Client: The target is a SecDF P1 head subdomain-containing protein from Bacteroidales.

Target sequence: MKRIRISIIACLILGACSSVHRVNGWYPVTDEPDNRIEGKAIVTTEDFDIATLDTVFYPDMAVIEGRLKADKLQKWADATESRIGKRIGFVFKDSVIMSPTINCRIESGSFTINSEDRNLILEIYNSLNNSSE

Starting minibinder: EIKELLKELEEIVKKYKGPDTEEVLDKFKSPAKNSNSFFKYFFKKAIKELKEVDSPEEAYKILKEALELILFNINNQ

Modelled complex:
């Protein structure tokens, strides 16, 4: 009886937490037309070292220029090499924001997150700064 | 406008006189033929950064990163 009551309380707490989905990050994505997320994150936003916002240079979009932490460079390089000709997607709040085709092995750890939806890019950028604690 | 940026990039790269930097510079020419606003942005950024460094190794890293970002965005409009 006591363990059942504790489990009920824990389920209610977990039920509230279950509204939290995939961690934001870069994922493998299926080819068009579906753009489905294929498995686990390649890297997450916790793996980002630097992110800078540019809303001025591109008249039609906002751009986040990002770079991964040093200990994630090898993982990113290997993943981008294995996915040449295939897609990855940036996932934010369970949505694929952009899904570029990989054209080369990327060794610098650099990427962009870009959209014509400037408010979305600003929301993503603010999320990155808030999680940098 | 891309042609002007390529000329400026070529002039800066000349001071490093390395086969590695010349090889990377040649790889910019193909994307420049299909360029959009991302090529212009990353060219300008690379040119600015190259003016601030003195070593061939740092110049190579700057060029390589710029090329990788251009290729990351080449089909993403």
């Amino acid at each position: 009886m006591k363990r059942i009551r504790i489990s009920i309380i824990a389920c209610l707490i977990l039920g509230a937490c279950s509204s939290v989905h995939r961690v934001n990050g870069w994922y493998p994505v299926t080819d068009e037309p579906d753009n489905r997320i294929e498995g686990k994150a390649i890297v997450t936003t916790e793996d980002f070292d630097i992110a800078t916002l540019d809303t001025v240079f591109y008249p039609d979009m906002a751009v986040i220029e990002g770079r991964l932490k040093a200990d994630k460079l090898q993982k990113w390089a290997d993943a981008t090499e294995s996915r040449i000709g295939k897609r990855i997607g940036f996932v934010f709040k369970d949505s694929v924001i952009m899904s570029p085709t990989i054209n080369c092995r990327i060794e610098s750890g650099s990427f962009t997150i870009n959209s014509e939806d400037r408010n979305l890019i600003l929301e993503i950028y603010n999320s990155l700064n808030n999680s940098s604690e | 406008e891309i042609k002007e940026l390529l000329k400026e990039l070529e002039e800066i790269v000349k001071k490093y006189k390395g086969p590695d930097t010349e090889e990377v510079l040649d790889k910019f020419k193909s994307p420049a033929k299909n360029s959009n606003s991302f090529f212009k942005y990353f060219f300008k950024k690379a040119i600015k950064e190259l003016k601030e460094v003195d070593s061939p190794e740092e110049a190579y890293k700057i060029l390589k990163e710029a090329l990788e970002l251009i290729l990351f965005n080449i089909n993403n409009q």

All structures and binding effects here are computed, not measured.

Quick check on binder mutations Phe38 to Glu, Tyr41 to Met, Leu69 to Ala and Leu71 to Tyr: gain, loss, or wash?

Consultant: A large predicted loss, with no reliable pose. In the starting design, Phe38 packs against target Tyr58, Met61, Val63 and Asn114, and Tyr41 hydrogen-bonds to target Asp54 and Glu65. Glutamate plausibly suits that largely nonpolar patch poorly, and methionine cannot replace the hydroxyl.

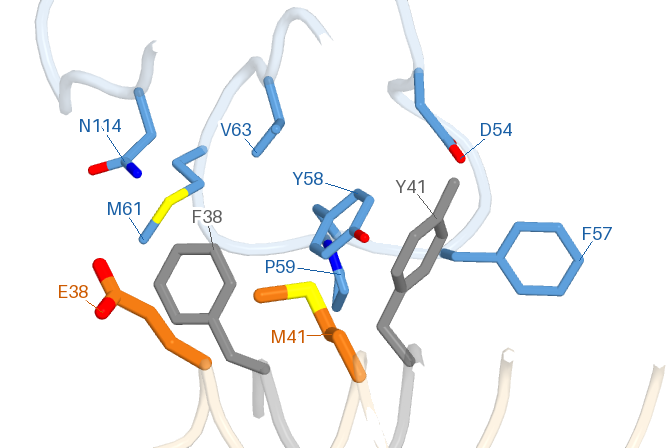
Tyr41 to Met and Phe38 to Glu near target Asp54, Tyr58 and Met61, with old side chains gray, new ones orange and target residues blue. Dashes in these pictures mark polar contacts in a single prediction; the discussion ignores those that don't recur across predictions.

Client: If we make Lys44 to Phe, Glu65 to Gln and Ile74 to Gln, do we lose affinity?

Consultant: No, predicted affinity is kept, though the baseline, our best design so far, stays unchanged. Gln65 gives up the salt bridge to target Arg67 but still hydrogen-bonds to target Ser110, so the charge may be dispensable. Phe44 touches target Phe57, as lysine does.

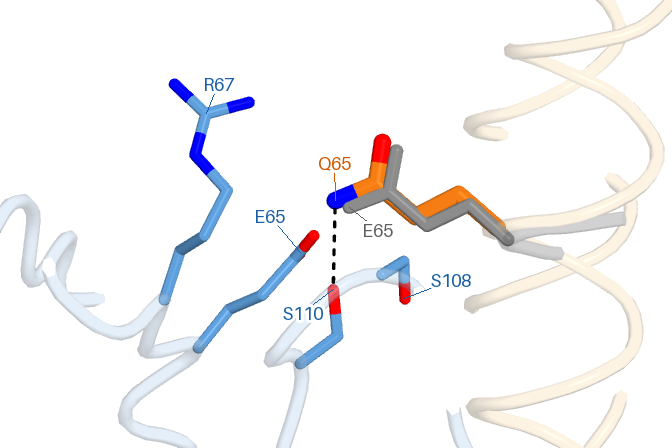
Glu65 to Gln beside target Arg67 and Ser110.

Client: How do Leu69 to Phe, Asn73 to Thr and Asn76 to Asp affect recognition?

Consultant: Predicted recognition suffers badly, leaving no trustworthy pose. On the baseline's fourth helix, Leu69 rests against target Ser110 and Phe111, and Asn73 hydrogen-bonds to target Thr112. A ring may crowd the first site, and threonine may fall short of the second.

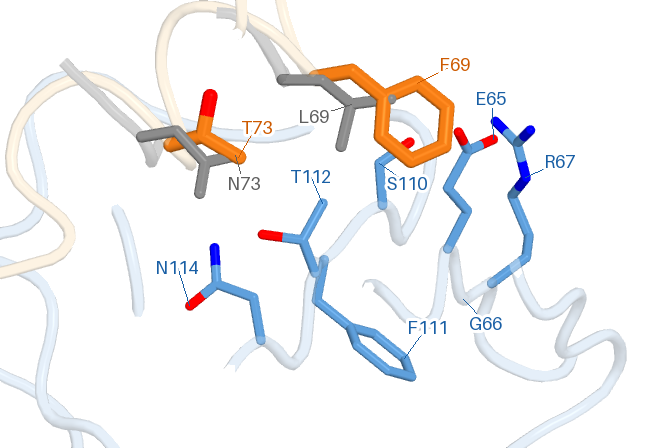
Leu69 to Phe and Asn73 to Thr near target Ser110, Phe111 and Thr112.

Client: Label the mutant with Glu65 to Ser, Glu68 to Pro and Leu69 to Val as gain, loss, or neutral.

Consultant: Loss, a large one in the prediction, with no dependable placement. Baseline Glu68 hydrogen-bonds to the backbone of target Glu107 and Ser108. Proline cannot make those bonds and probably distorts the helix, while both other side chains get shorter.

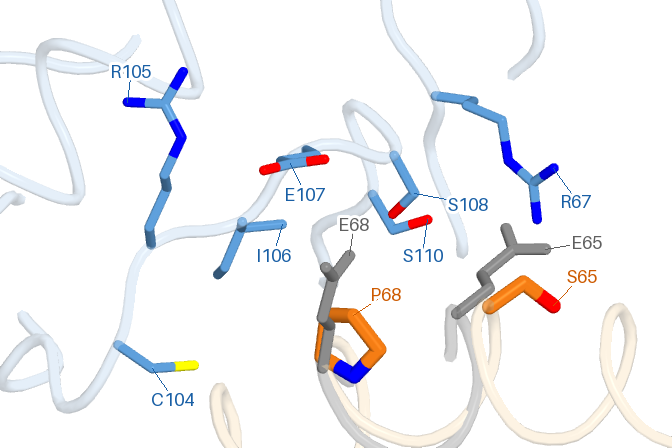
Glu68 to Pro and Glu65 to Ser near target Arg67, Glu107 and Ser108.

Client: With Phe38 to Thr, Phe42 to Tyr, Leu71 to Tyr and Phe72 to Tyr, would the binder lose its grip?

Consultant: Yes, its predicted grip loosens sharply, and its position becomes uncertain. Baseline Phe72 nestles among target Trp26, Ile88, Pro100, Ile106 and Phe111. Burying a hydroxyl there could be costly, although the other mutations may share the blame.

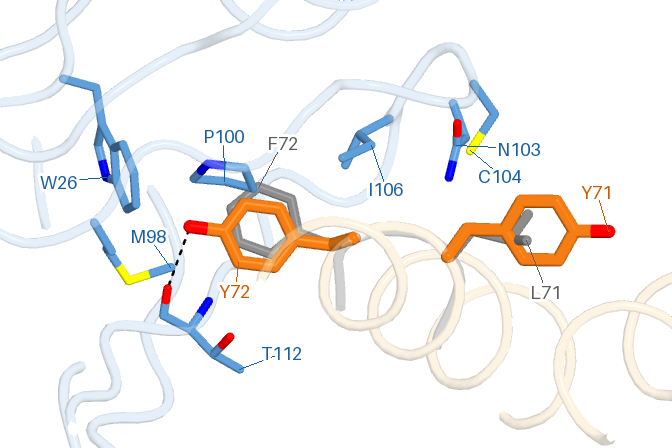
Phe72 to Tyr and Leu71 to Tyr near target Trp26, Pro100 and Cys104.

Client: Do Phe38 to Leu, Lys45 to Gln, Leu69 to Phe and Asn73 to Thr make it stick better?

Consultant: No, predicted binding is far worse, without a credible pose. Glutamine cannot keep Lys45's salt bridge to target Glu65, and the Phe69 and Thr73 pair recurs from an earlier losing mutant.

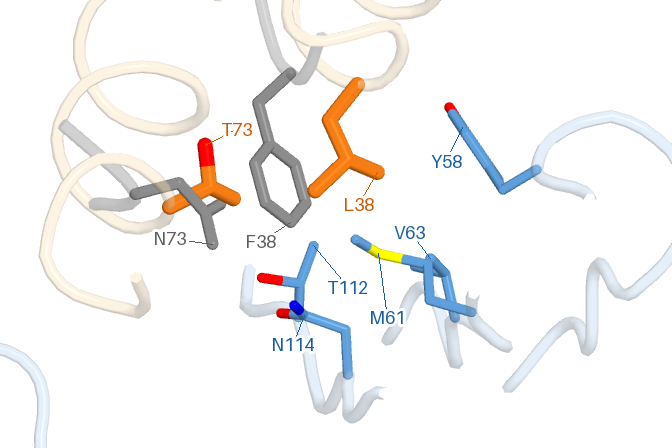
Phe38 to Leu and Asn73 to Thr near target Met61, Val63 and Thr112.

Client: Lys40 to Arg, Phe42 to Leu, Lys44 to Leu and Asn75 to Leu: gain, loss, or wash?

Consultant: A predicted loss, with no settled pose. Baseline Lys44 lies against target Phe57, and the other three only graze the target, so the contacts explain little.

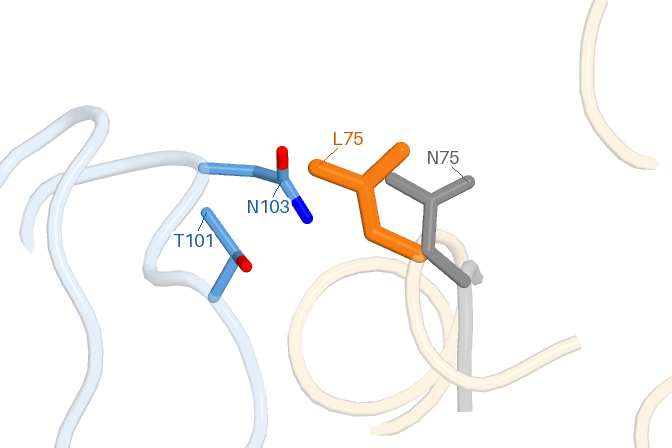
Asn75 to Leu near target Thr101 and Asn103.

Client: If we make Ser37 to Lys and Phe38 to Ala, does affinity fall?

Consultant: No, predicted affinity rises, and this becomes the baseline. Both positions still touch target Tyr58. Ala38 gives up the ring's broader packing but gains a backbone hydrogen bond to that tyrosine. Binder Phe42 now meets target Phe57, and binder Lys64 forms a salt bridge with target Glu107, which may compensate.

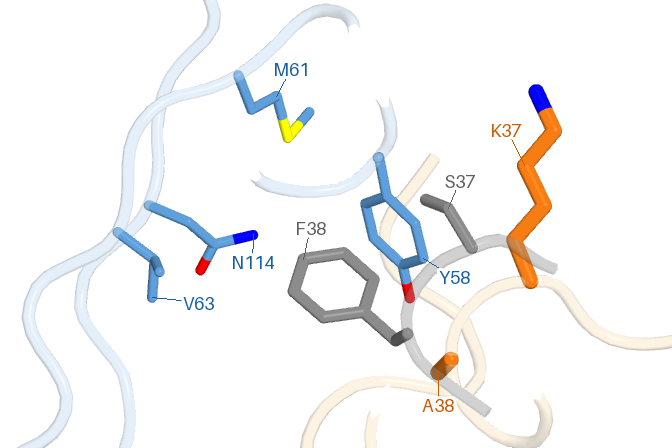
Phe38 to Ala and Ser37 to Lys near target Tyr58, Met61 and Val63.

Client: What happens to recognition with Lys37 to Arg, Leu69 to Phe and Asn73 to Gly?

Consultant: It is predicted to suffer greatly, and no convincing pose emerges. Glycine removes the side chain that bonds to target Thr112 and may weaken the helix. Phe69 again accompanies a loss, though always alongside a mutation at 73.

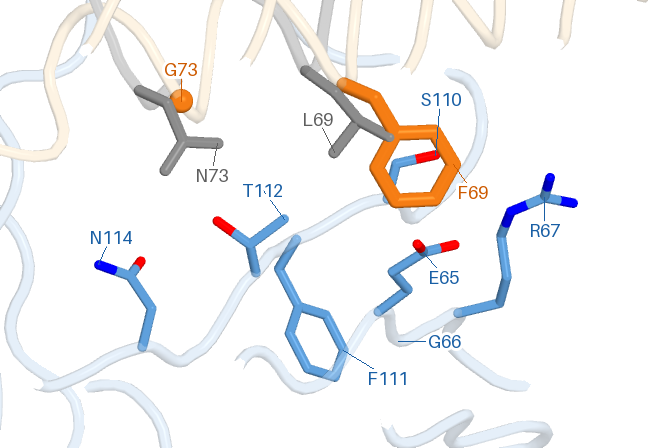
Leu69 to Phe and Asn73 to Gly near target Ser110, Phe111 and Thr112.

Client: How would you label Val24 to Ile, Ala38 to Phe, Asn75 to Asp and Asn76 to Gln?

Consultant: A predicted gain, and all four carry forward. The restored Phe38 covers target Phe57, Met61, Val63 and Asn114, plausibly outweighing Asn76's lost hydrogen bond to target Asn114. Asp75 only brushes the target and Ile24 has no lasting contact, but credit cannot be apportioned.

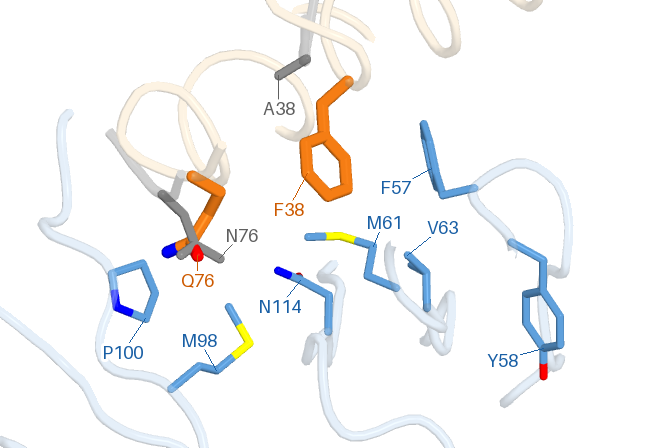
Ala38 to Phe and Asn76 to Gln near target Phe57, Met61 and Asn114.

Client: Would Glu65 to Ala, Glu68 to Asp, Ile74 to Leu and Gln77 to Asn loosen its grip?

Consultant: Yes, the modelled grip loosens. Asp68 keeps the hydrogen bonds to target Glu107 and Ser108, and Leu74 packs against target Asn103. Ala65, however, loses both target Arg67 and the bond to target Ser110. Since glutamine keeps that bond and is tolerated, polar reach seems to matter here.

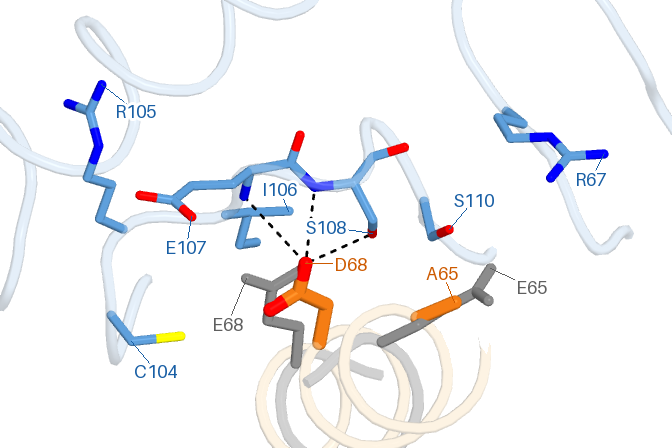
Glu68 to Asp and Glu65 to Ala near target Arg67, Ser108 and Ser110.

Client: Does it stick better with Lys3 to Glu and Ile74 to Leu?

Consultant: No, predicted binding stays roughly level, so the baseline stands. Position 3 makes no steady contact, and either residue at 74 just skims target Asn103. Binder Asp75 gains hydrogen bonds to target Thr101 without evident benefit.

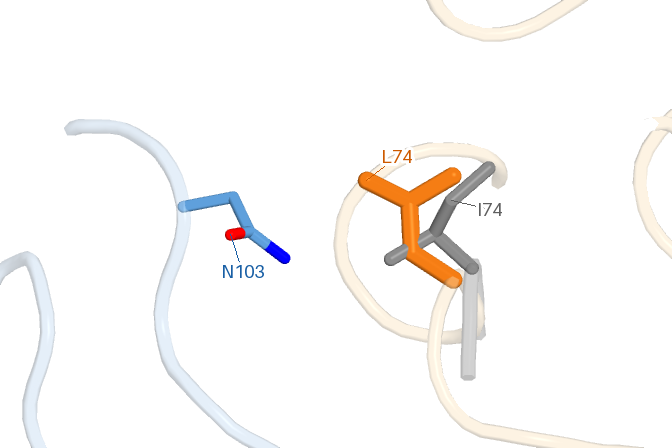
Ile74 to Leu beside target Asn103.

Client: Gain, loss, or wash for Glu65 to Ala, Glu68 to Leu and Leu69 to Ile?

Consultant: A large predicted loss, with no reliable pose. Neither Ala65 nor Leu68 has a side chain that can hydrogen-bond to the target's Glu107, Ser108 or Ser110, which probably unmoors the fourth helix.

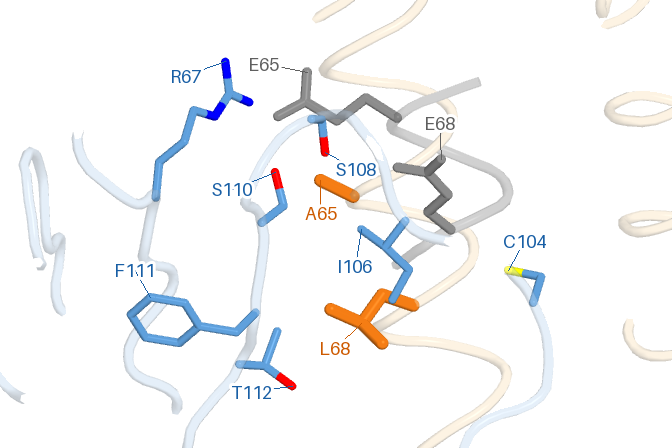
Glu68 to Leu and Glu65 to Ala near target Arg67, Ser108 and Ser110.

Client: Do we lose affinity with Ile2 to Ala, Lys17 to Ile and Glu52 to Lys?

Consultant: No, the prediction is a gain, making this the baseline. None of these positions steadily touches the target, and binder Lys37 even loses a salt bridge to target Asp60, so the contacts do not account for it.

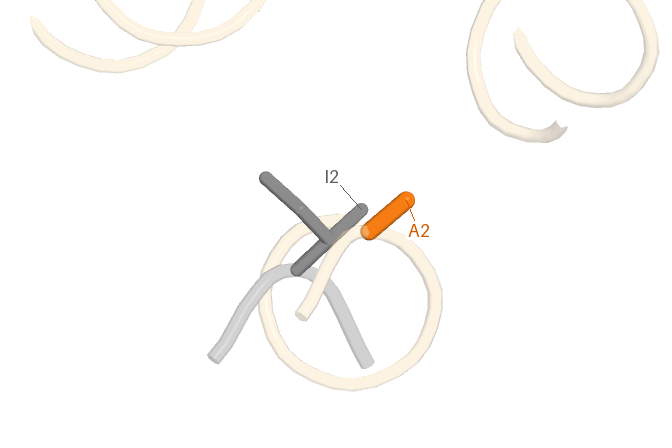
Ile2 to Ala, with no target residue close enough to draw.

Client: Help me understand recognition with Lys37 to Arg, Phe38 to Tyr, Glu68 to Thr and Leu69 to Lys.

Consultant: Predicted recognition suffers. Arg37 and Lys69 form salt bridges with target Glu116 and Glu65, respectively. But Thr68 loses the hydrogen bonds to target Glu107 and Ser108, Lys69 leaves target Ser110 and Phe111, and Tyr38 leaves target Phe57 and Val63. The new charge pairs apparently cannot compensate.

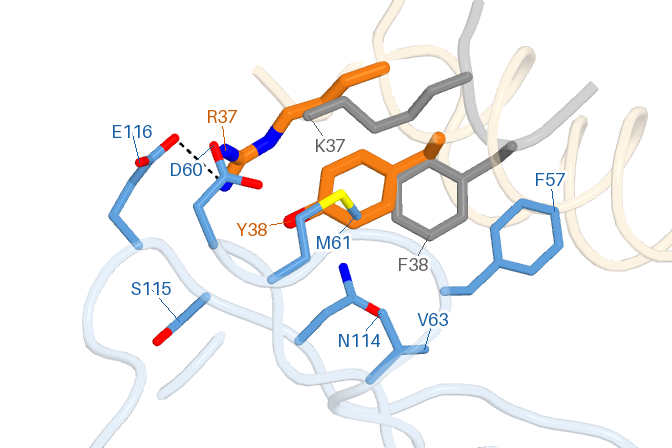
Phe38 to Tyr and Lys37 to Arg near target Phe57, Met61 and Glu116.

Client: Label Lys37 to Glu, Phe38 to Tyr, Tyr41 to Arg and Glu65 to Asp: gain, loss, or neutral?

Consultant: A large predicted loss. Arg41 turns tyrosine's hydrogen bonds with target Asp54 and Glu65 into salt bridges, but loses packing against target Val56. The shorter Asp65 no longer engages target Arg67 or Ser110, Tyr38 again misses target Val63, and Glu37 scarcely reaches target Phe57.

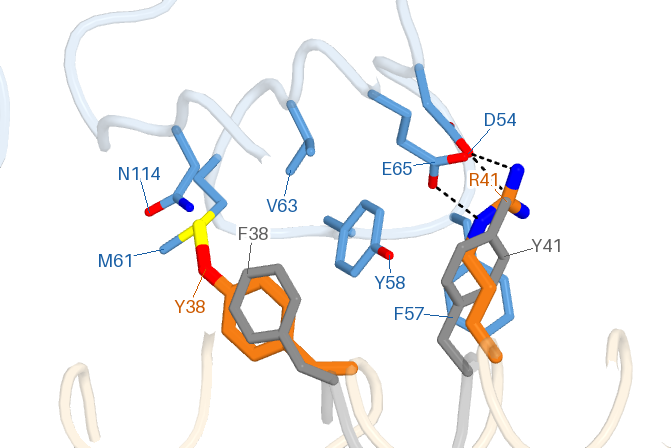
Tyr41 to Arg and Phe38 to Tyr near target Asp54, Val63 and Glu65.

Client: Would its grip slacken with Phe28 to Leu and Ile74 to Leu?

Consultant: Yes, it is expected to slacken. Neither position makes firm target contact, though binder Phe42 loses its packing against target Glu65. Leu74 appears in an earlier neutral mutant, so Phe28 may support the binder's fold.

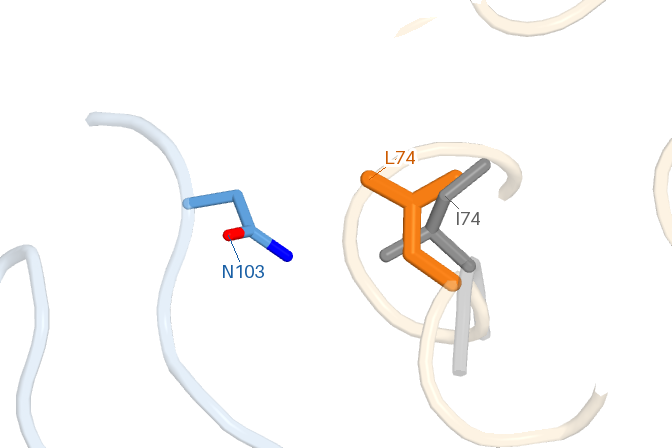
Ile74 to Leu next to target Asn103.

Client: Do Ile12 to Leu, Ser30 to Asp, Tyr41 to Lys and Gln76 to Lys improve binding?

Consultant: No, predicted binding worsens. Like arginine, Lys41 pairs with target Asp54 and Glu65 but leaves target Val56, and binder Phe38 shifts from target Phe57 to Tyr58. The other three mutated positions have little or no contact. Tyrosine's combination of ring and hydroxyl may fit better than a charge.

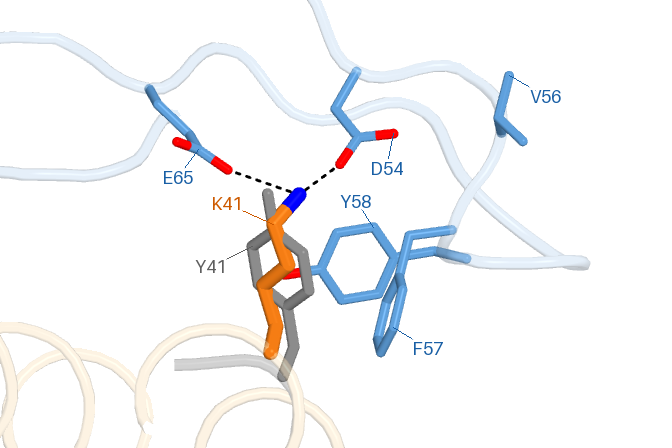
Tyr41 to Lys near target Asp54, Val56 and Glu65.

Client: Which design is best overall, and what does this target want?

Consultant: The baseline carrying Ile2 to Ala, Lys17 to Ile, Val24 to Ile, Ser37 to Lys, Glu52 to Lys, Asn75 to Asp and Asn76 to Gln. It is predicted to bind far better than the start, with a confidently modelled interface.

Final sequence: EAKELLKELEEIVKKYIGPDTEEILDKFKSPAKNSNKFFKYFFKKAIKELKKVDSPEEAYKILKEALELILFNIDQQ

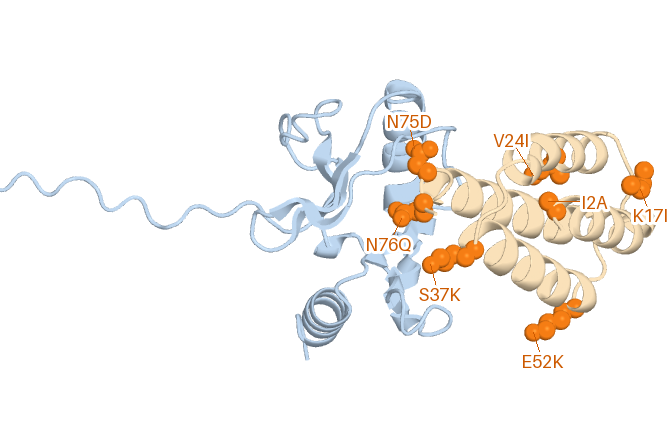
The final complex, with the target pale blue, the binder pale orange and side chains differing from the start as orange spheres.

Consultant: On the binder's third helix, the predictions favor Phe38 over the target's Met61 and Val63 patch, although alanine can be accommodated. They also favor Tyr41 and Lys45 facing the target's acidic residues, with Lys37 against target Phe57.

On the fourth helix, they favor Phe72 in the hydrophobic pocket around target Trp26, Leu69 against target Phe111, and Asn73 bonding to target Thr112. Binder position 65 seems to need a long polar side chain, glutamate or glutamine, and 68 a carboxylate for the backbone of target Glu107 and Ser108.

They disfavor shortening 65, stripping hydrogen bonds from 68, and trading the packing at 41 or 69 for salt bridges. Because every mutant combines mutations, each single-position preference remains an inference.